# Single substitutions in a minibinder against a PqqD family protein

The starting design was an 81-residue minibinder that lay with its second strand paired against a strand of the target, a PqqD family protein from an unclassified Labrys. All structures were predicted, and every judgment of binding came from computation rather than measurement.

Target sequence: MSDDTKLLFKQSIDVESNELPDGYVVHDRARDKVHFLNLTAAILFELCNGRNTVTAMEEFLQKHFDLPHAPTTEVESCLADLQSQGLIERIQAEAV

Starting binder sequence: MKISKKTIKAFIEIGKKYPKDLSKEQLKEIREIIIEAFKGEPEPEIREELIEVGEKLGIMEVVENPNPWGIAYYLEFKEIN

Modelled complex:
Amino acid sequence: MSDDTKLLFKQSIDVESNELPDGYVVHDRARDKVHFLNLTAAILFELCNGRNTVTAMEEFLQKHFDLPHAPTTEVESCLADLQSQGLIERIQAEAV
Amino acid sequence: MKISKKTIKAFIEIGKKYPKDLSKEQLKEIREIIIEAFKGEPEPEIREELIEVGEKLGIMEVVENPNPWGIAYYLEFKEIN
Repeated sequence: MSDDTKLLFKQSIDVESNELPDGYVVHDRARDKVHFLNLTAAILFELCNGRNTVTAMEEFLQKHFDLPHAPTTEVESCLADLQSQGLIERIQAEAV
Repeated sequence: MKISKKTIKAFIEIGKKYPKDLSKEQLKEIREIIIEAFKGEPEPEIREELIEVGEKLGIMEVVENPNPWGIAYYLEFKEIN
């Protein structure tokens, strides 16, 4: 059973999102907020489907943007922002 | 609820011209119109005008995020008392 590499996230069910040419708009009526996600935050938001580890998300973005290093700090900061605003939720991965 | 572009523009014009003359009930109506307008994926120019009017009327606040990988900004809507 893996440990901290099993940190998973999924999008909150209480928000409504719509794709824009330059990112996403996420409407959170429960909190009376409308969030505008830039492209990288929008990609991470989409990847929060309960099946991607944080490491997998970092590798996806490194490849997608042809980055010289995995964007570990940037991804973790973005996920923390999304979580603190209630747009994603942390879930626990369990062995089947 | 779907709101026409013409209606959105009319409320933008009212908010720009008469910001201090609006009743509580009118402000509540404009607040809901702005919230609903963002569900319809408004054009960039309309988004900018909605934000400007909403701040001017005191019905919302723009909060910018300095993190280039995070949320670019968000609108925090205020209650009308």

Binder residues 72–77 formed backbone hydrogen bonds with target Asp32, Val34 and Phe36. In the preceding binder loop, Trp69 and Ile71 reached target residues including Leu61, Leu67, Leu37 and Leu82. The binder's second helix rested against target His27, Val34 and Phe36 and formed salt bridges with target Arg29 and Asp32. Each substitution was made in the best binder so far, termed the baseline, and only improvements were carried forward.

## 1. Pro42→Ser

Binder Pro42, in the loop after the second helix, had no consistent target contact. With Pro42→Ser, the design was predicted to bind far more tightly and became the baseline. Ser42 met target Pro21, binder Phe38 and Lys39 reached target Val25, and Lys39 hydrogen-bonded to target His27, while some contacts with target Leu20 and Phe36 disappeared. Removing proline's backbone constraint may have let the helix settle differently.

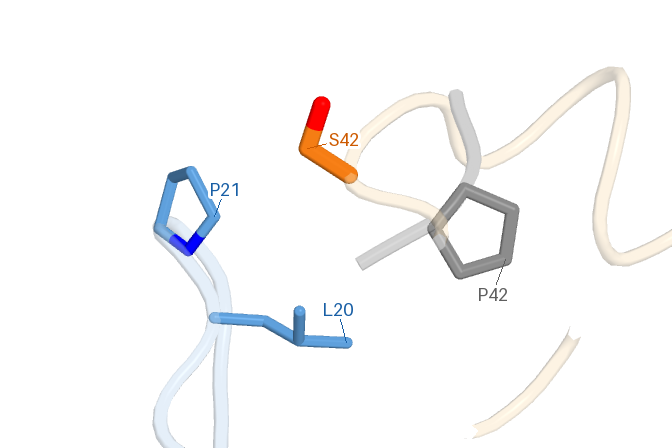
Pro42→Ser near target Leu20 and Pro21, with the old binder overlaid on the new pose (old side chain gray, new orange, target residues blue). The close-ups each come from a single predicted structure, whose polar contacts are dashed; only those that persist from model to model count as bonds in the text.

## 2. Glu64→Pro

Glu64, in the binder's first strand, did not steadily touch the target. Given Glu64→Pro, the design was expected to equal the baseline in binding. Proline likewise made no lasting contact, and binder Glu76 parted from target Lys33. Removing this negative charge apparently offered little.

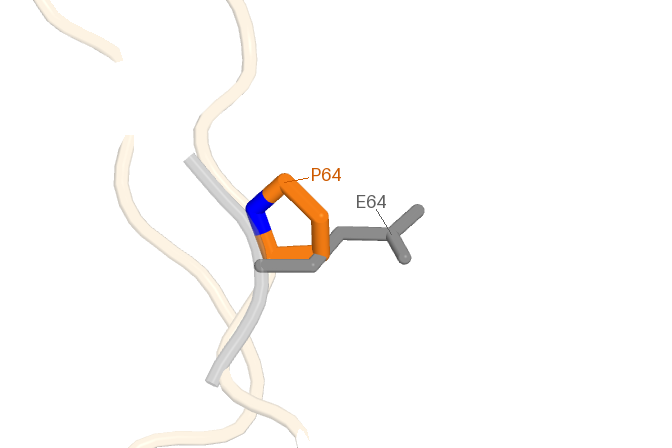
Glu64→Pro, with no target residue near enough to draw.

## 3. Leu75→Phe

Leu75, in the binder's pairing strand, lay against target Val34 and shared a backbone hydrogen bond with it. Once Leu75→Phe was introduced, binding was expected to decrease. Phenylalanine kept both interactions, although binder Lys39 lost its hydrogen bond to target His27. The larger ring may have fitted less comfortably, but the contacts gave no clear explanation.

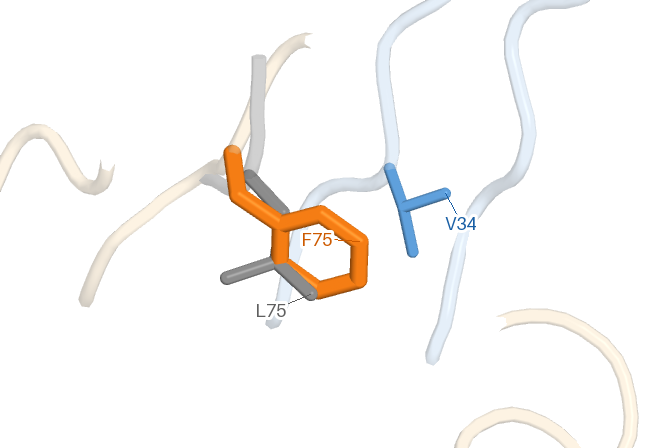
Leu75→Phe beside target Val34.

## 4. Phe77→Trp

Further along that strand, binder Phe77 touched target Asp32 and Val34 and paired with the Asp32 backbone. In the prediction, the Phe77→Trp design looked like a worse binder than the baseline. Tryptophan still touched Asp32 and hydrogen-bonded to its backbone, but the backbone-to-backbone pairing and Val34 contact were gone. Binder Arg31 also lost its salt bridge to target Asp32, and binder Glu76 left target Lys33, suggesting that the bulky indole disturbed this end of the interface.

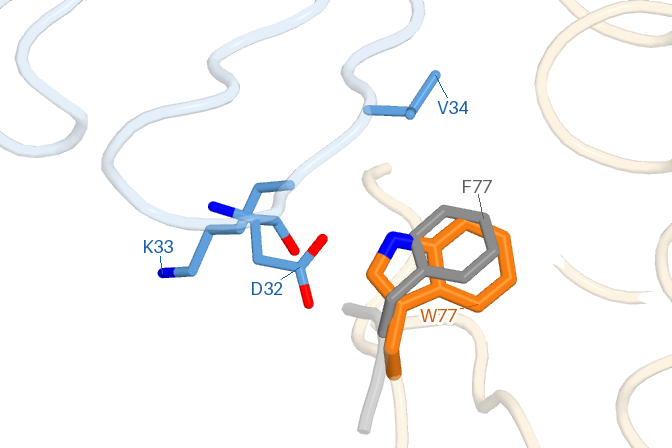
Phe77→Trp with target Asp32, Lys33 and Val34.

## 5. Tyr73→Leu

Binder Tyr73, also in the pairing strand, engaged target Phe36 through both packing and backbone hydrogen bonding. The predicted outcome of Tyr73→Leu was a large loss of affinity. Leucine retained both interactions, and binder Pro68 gained a backbone hydrogen bond to target Thr40. However, binder Phe38 and Lys39 left target Val25, and Lys39 lost its hydrogen bond to target His27. The aromatic ring may have suited Phe36 better and helped position the binder's helix.

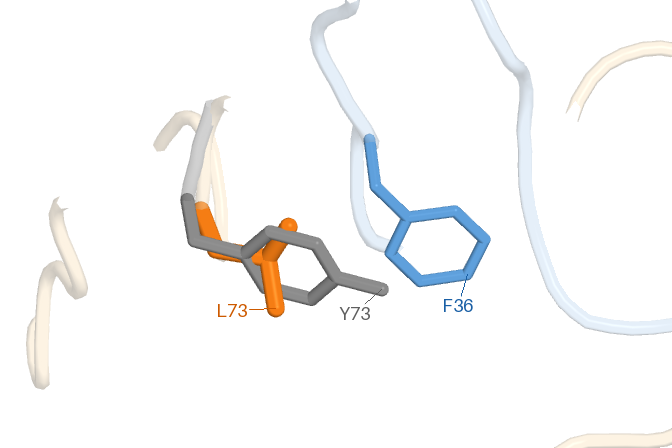
Tyr73→Leu beside target Phe36.

## 6. Pro68→Ile

Binder loop residue Pro68 made a backbone hydrogen bond to target Asn38. For binding, Pro68→Ile was predicted to be neutral. Isoleucine kept that bond and added one to target Thr40, while hydrogen bonds from binder Lys39 to target His27 and binder Asn67 to target Asp81 lapsed. A contact made through the backbone probably depended little on the side chain.

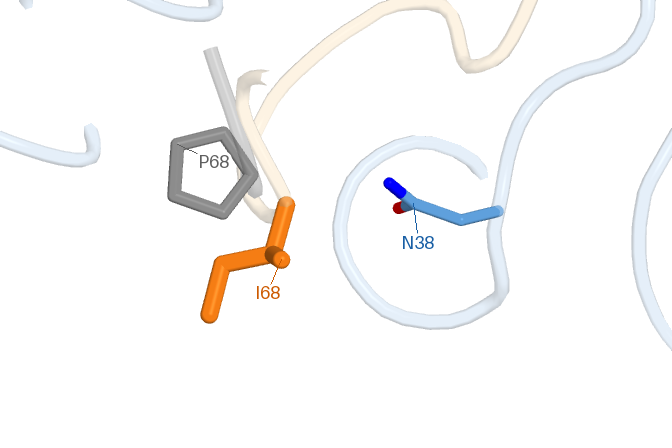
Pro68→Ile beside target Asn38.

## 7. Asn67→Ser

In the same loop, binder Asn67 hydrogen-bonded to target Ser77 and Asp81. With Asn67→Ser, the modelled binder appeared to bind about as tightly as the baseline. The shorter serine lost both bonds and only grazed target Asn38. Such polar bonds may have contributed little because water can substitute for them.

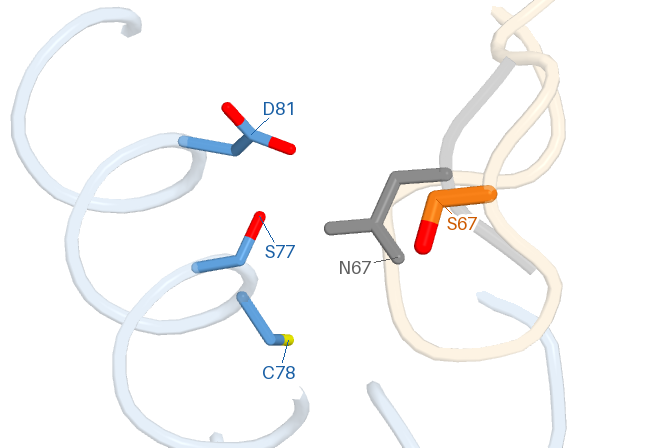
Asn67→Ser with target Ser77, Cys78 and Asp81.

## 8. Pro68→His

Binder Pro68 still offered only its backbone bond to target Asn38. Given Pro68→His, the design was expected to match the baseline. Histidine preserved that bond, again suggesting that the main chain mattered more here than the side chain.

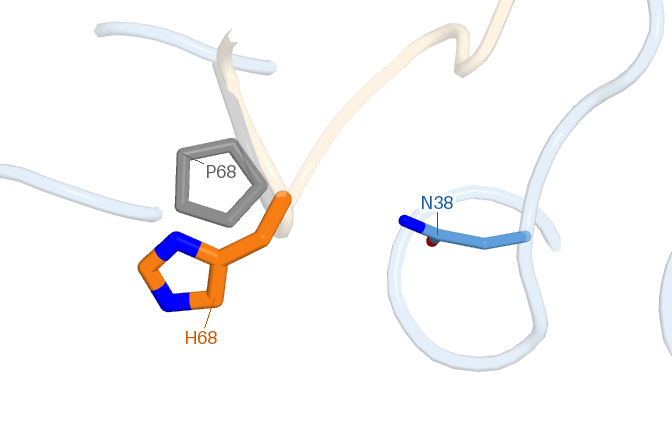
Pro68→His beside target Asn38.

## 9. Gly40→Ala

Gly40, ending the binder's second helix, only brushed target Leu20. Once Gly40→Ala was made, binding was expected to stay level with the baseline. Alanine's contact remained equally faint. Binder Lys39 lost its target Val25 contact and His27 hydrogen bond, and binder Asn67 its bond to target Asp81, apparently at little cost.

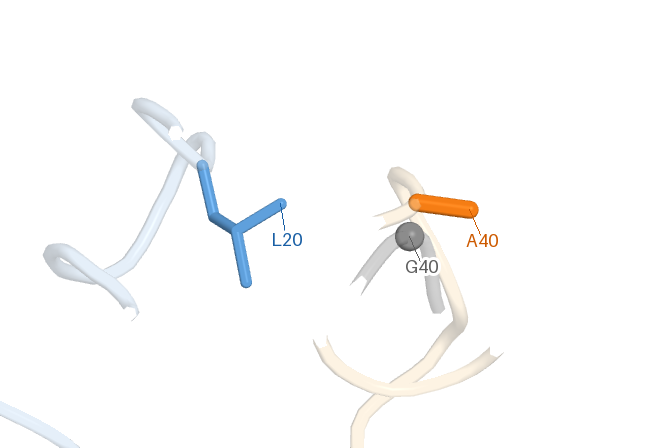
Gly40→Ala near target Leu20.

## 10. Gly40→Met

Gly40→Met placed a long, nonpolar side chain where glycine had skimmed target Leu20. The modelled design looked like neither a better nor a worse binder than the baseline. Methionine hardly engaged Leu20 either, suggesting a peripheral position. Binder Glu41 replaced Ser42 against target Pro21, and binder Phe38 and Lys39 left target Val25.

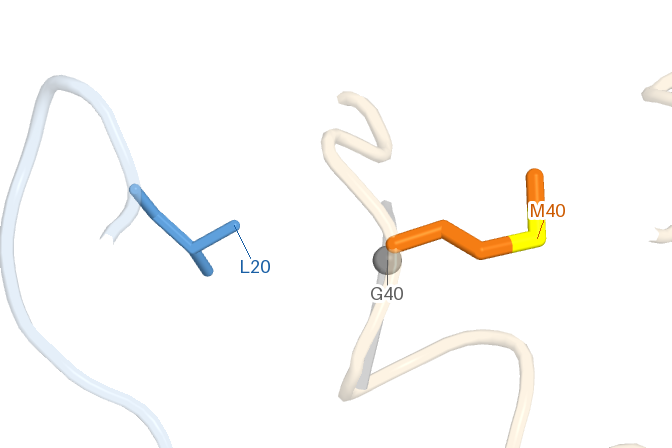
Gly40→Met near target Leu20.

## 11. Glu64→Arg

Glu64→Arg reversed the charge of a binder strand residue that lacked steady target contact. The predicted outcome was a gain of affinity, and this design became the baseline. Arginine made no steady contact either, but binder Pro68 gained a backbone bond to target Thr40, and binder Ile71 reached target Asp81 as binder Asn67 released it. Since proline here had been neutral, the added positive charge may have helped through longer-range attraction to the net acidic target.

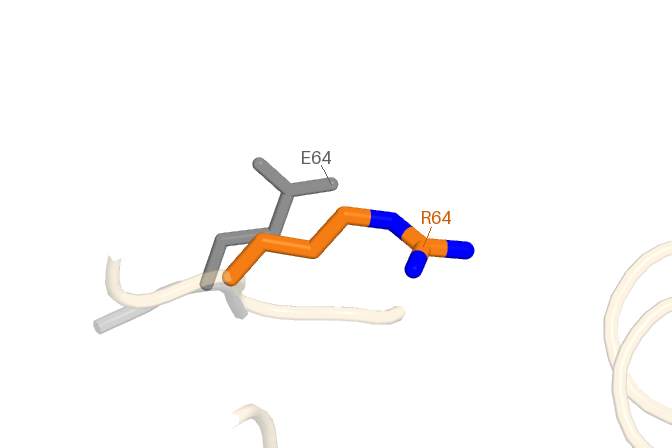
Glu64→Arg, with no target residue close enough to show.

## 12. Phe38→Met

Phe38, in the binder's second helix, rested on target Val25 and Val34. For binding, Phe38→Met was computed to be neutral. Methionine only lightly touched these valines and target Leu20, and binder Ile71 lost contact with target Asp81. A flexible nonpolar side chain seemed sufficient here.

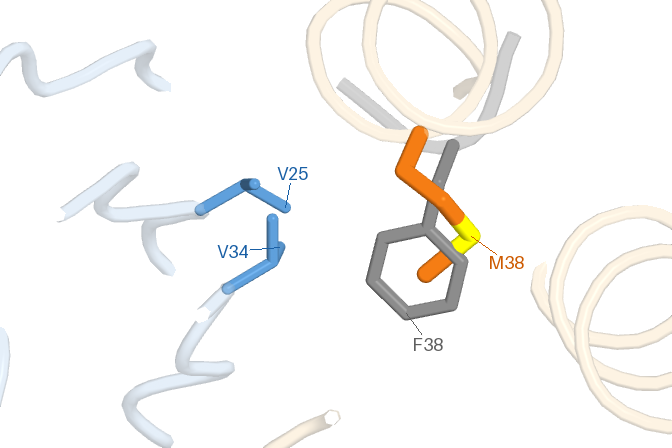
Phe38→Met with target Val25 and Val34.

## 13. Gly40→Ala

In the baseline now carrying Arg64, binder Gly40 remained at the fringe of target Leu20. With Gly40→Ala, the design was predicted to bind about as tightly. The contacts were unchanged, so the added methyl group probably found little to grip.

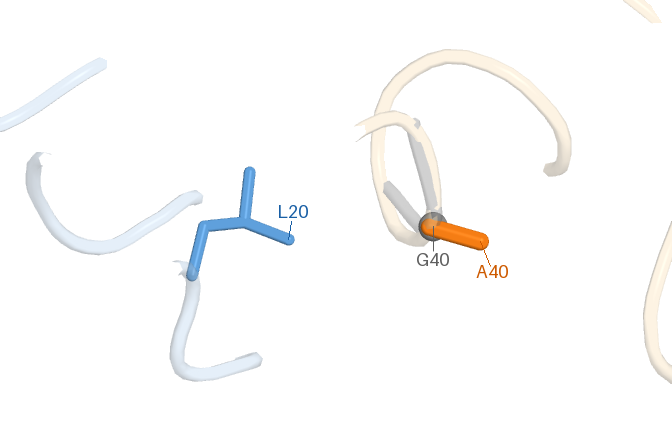
Gly40→Ala beside target Leu20.

## 14. Glu76→Ser

Glu76, in the binder's pairing strand, lay against target Lys33. Given Glu76→Ser, the design was expected to equal the baseline. Serine scarcely reached target Asp32 and Lys33, while binder Lys39 gained packing against target Glu16 and binder Arg47 left target Leu20. Despite their opposite charges, the glutamate and Lys33 apparently gained little from meeting.

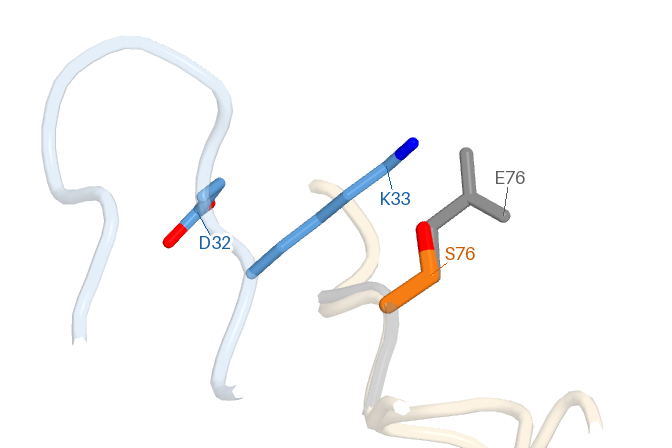
Glu76→Ser with target Asp32 and Lys33.

## 15. Ile35→His

Ile35, in the binder's second helix, contacted target His27 and Val34. Once Ile35→His was introduced, binding was expected to remain level. Histidine made only glancing contact with these residues and target Asp32. Binder Lys39 lost its hydrogen bond to target His27, and binder Ile71 left target Asp81. Close packing at this position seemed dispensable.

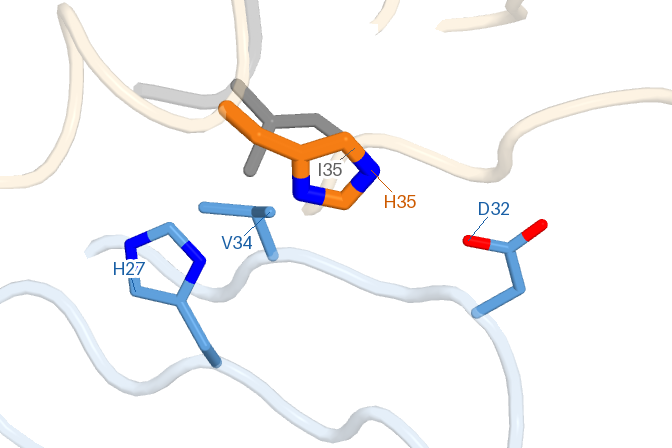
Ile35→His with target His27, Asp32 and Val34.

## 16. Leu75→Pro

Binder Leu75 still touched target Val34 and paired with its backbone. In the prediction, the Leu75→Pro design looked like a far worse binder than the baseline. Proline lost the backbone bond and merely grazed target Val34 and Phe36. The binder's helix also lost salt bridges to target Asp32 and Glu16, and binder Phe38 left target Val25. Lacking an amide hydrogen, proline probably interrupted the strand pairing.

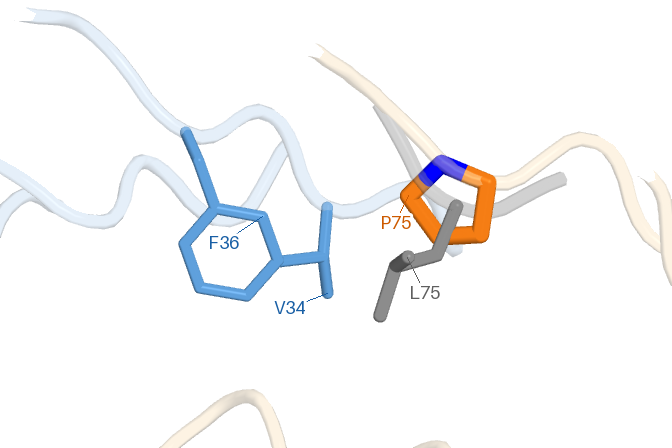
Leu75→Pro with target Val34 and Phe36.

## 17. Arg31→Lys

Arg31, in the binder's second helix, formed a salt bridge with target Asp32. The predicted outcome of Arg31→Lys was a gain of affinity, and the substitution was kept. Lysine maintained the bridge, while binder Arg47 left target Leu20 and binder Phe77 left target Val34. These contacts did not explain the gain.

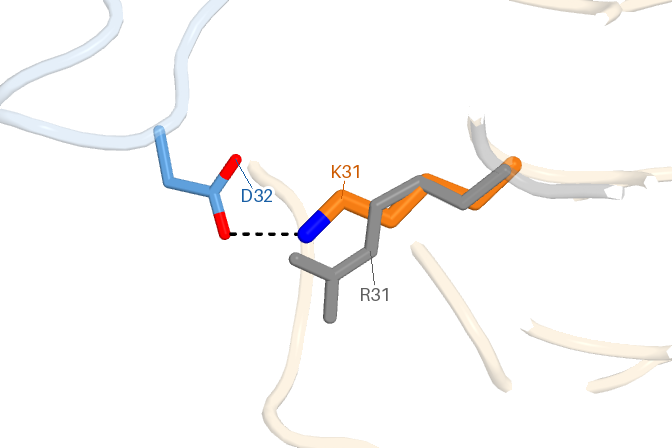
Arg31→Lys beside target Asp32.

## The final design and what the predictions favored

The best design combined Pro42→Ser, Glu64→Arg and Arg31→Lys. It had a confidently modelled interface and was predicted to bind far better than the start.

Final binder sequence: MKISKKTIKAFIEIGKKYPKDLSKEQLKEIKEIIIEAFKGESEPEIREELIEVGEKLGIMEVVRNPNPWGIAYYLEFKEIN

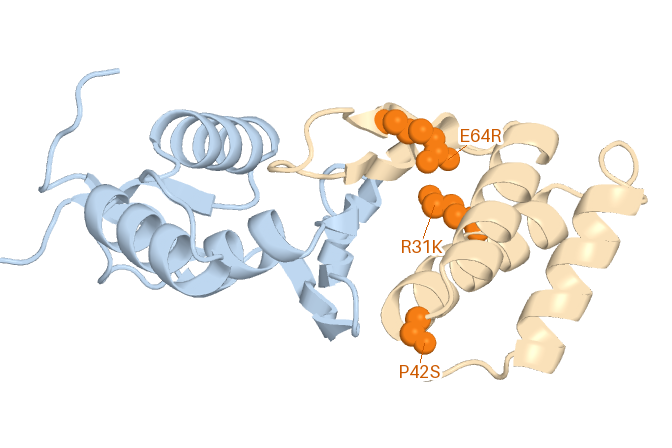
The final complex, with the target pale blue, the binder pale orange and the substituted side chains as orange spheres.

The predictions favored an unbroken binder strand paired with target Asp32, Val34 and Phe36, bearing aromatic Tyr73, moderately sized aliphatic Leu75, and Phe77 rather than a larger ring. Binder Trp69 and Ile71 covered a largely nonpolar target surface, although neither was varied, so their importance was inferred from contacts alone.

Around this core, the predictions favored serine over proline at binder position 42, lysine at 31 opposite target Asp32, and arginine at 64 despite its lack of steady contact. Binder positions 35, 38, 40, 67, 68 and 76 tolerated the substitutions tried without benefiting. The changes to avoid all lay in the pairing strand: larger aromatics at 75 or 77 and, above all, leucine at 73 or proline at 75.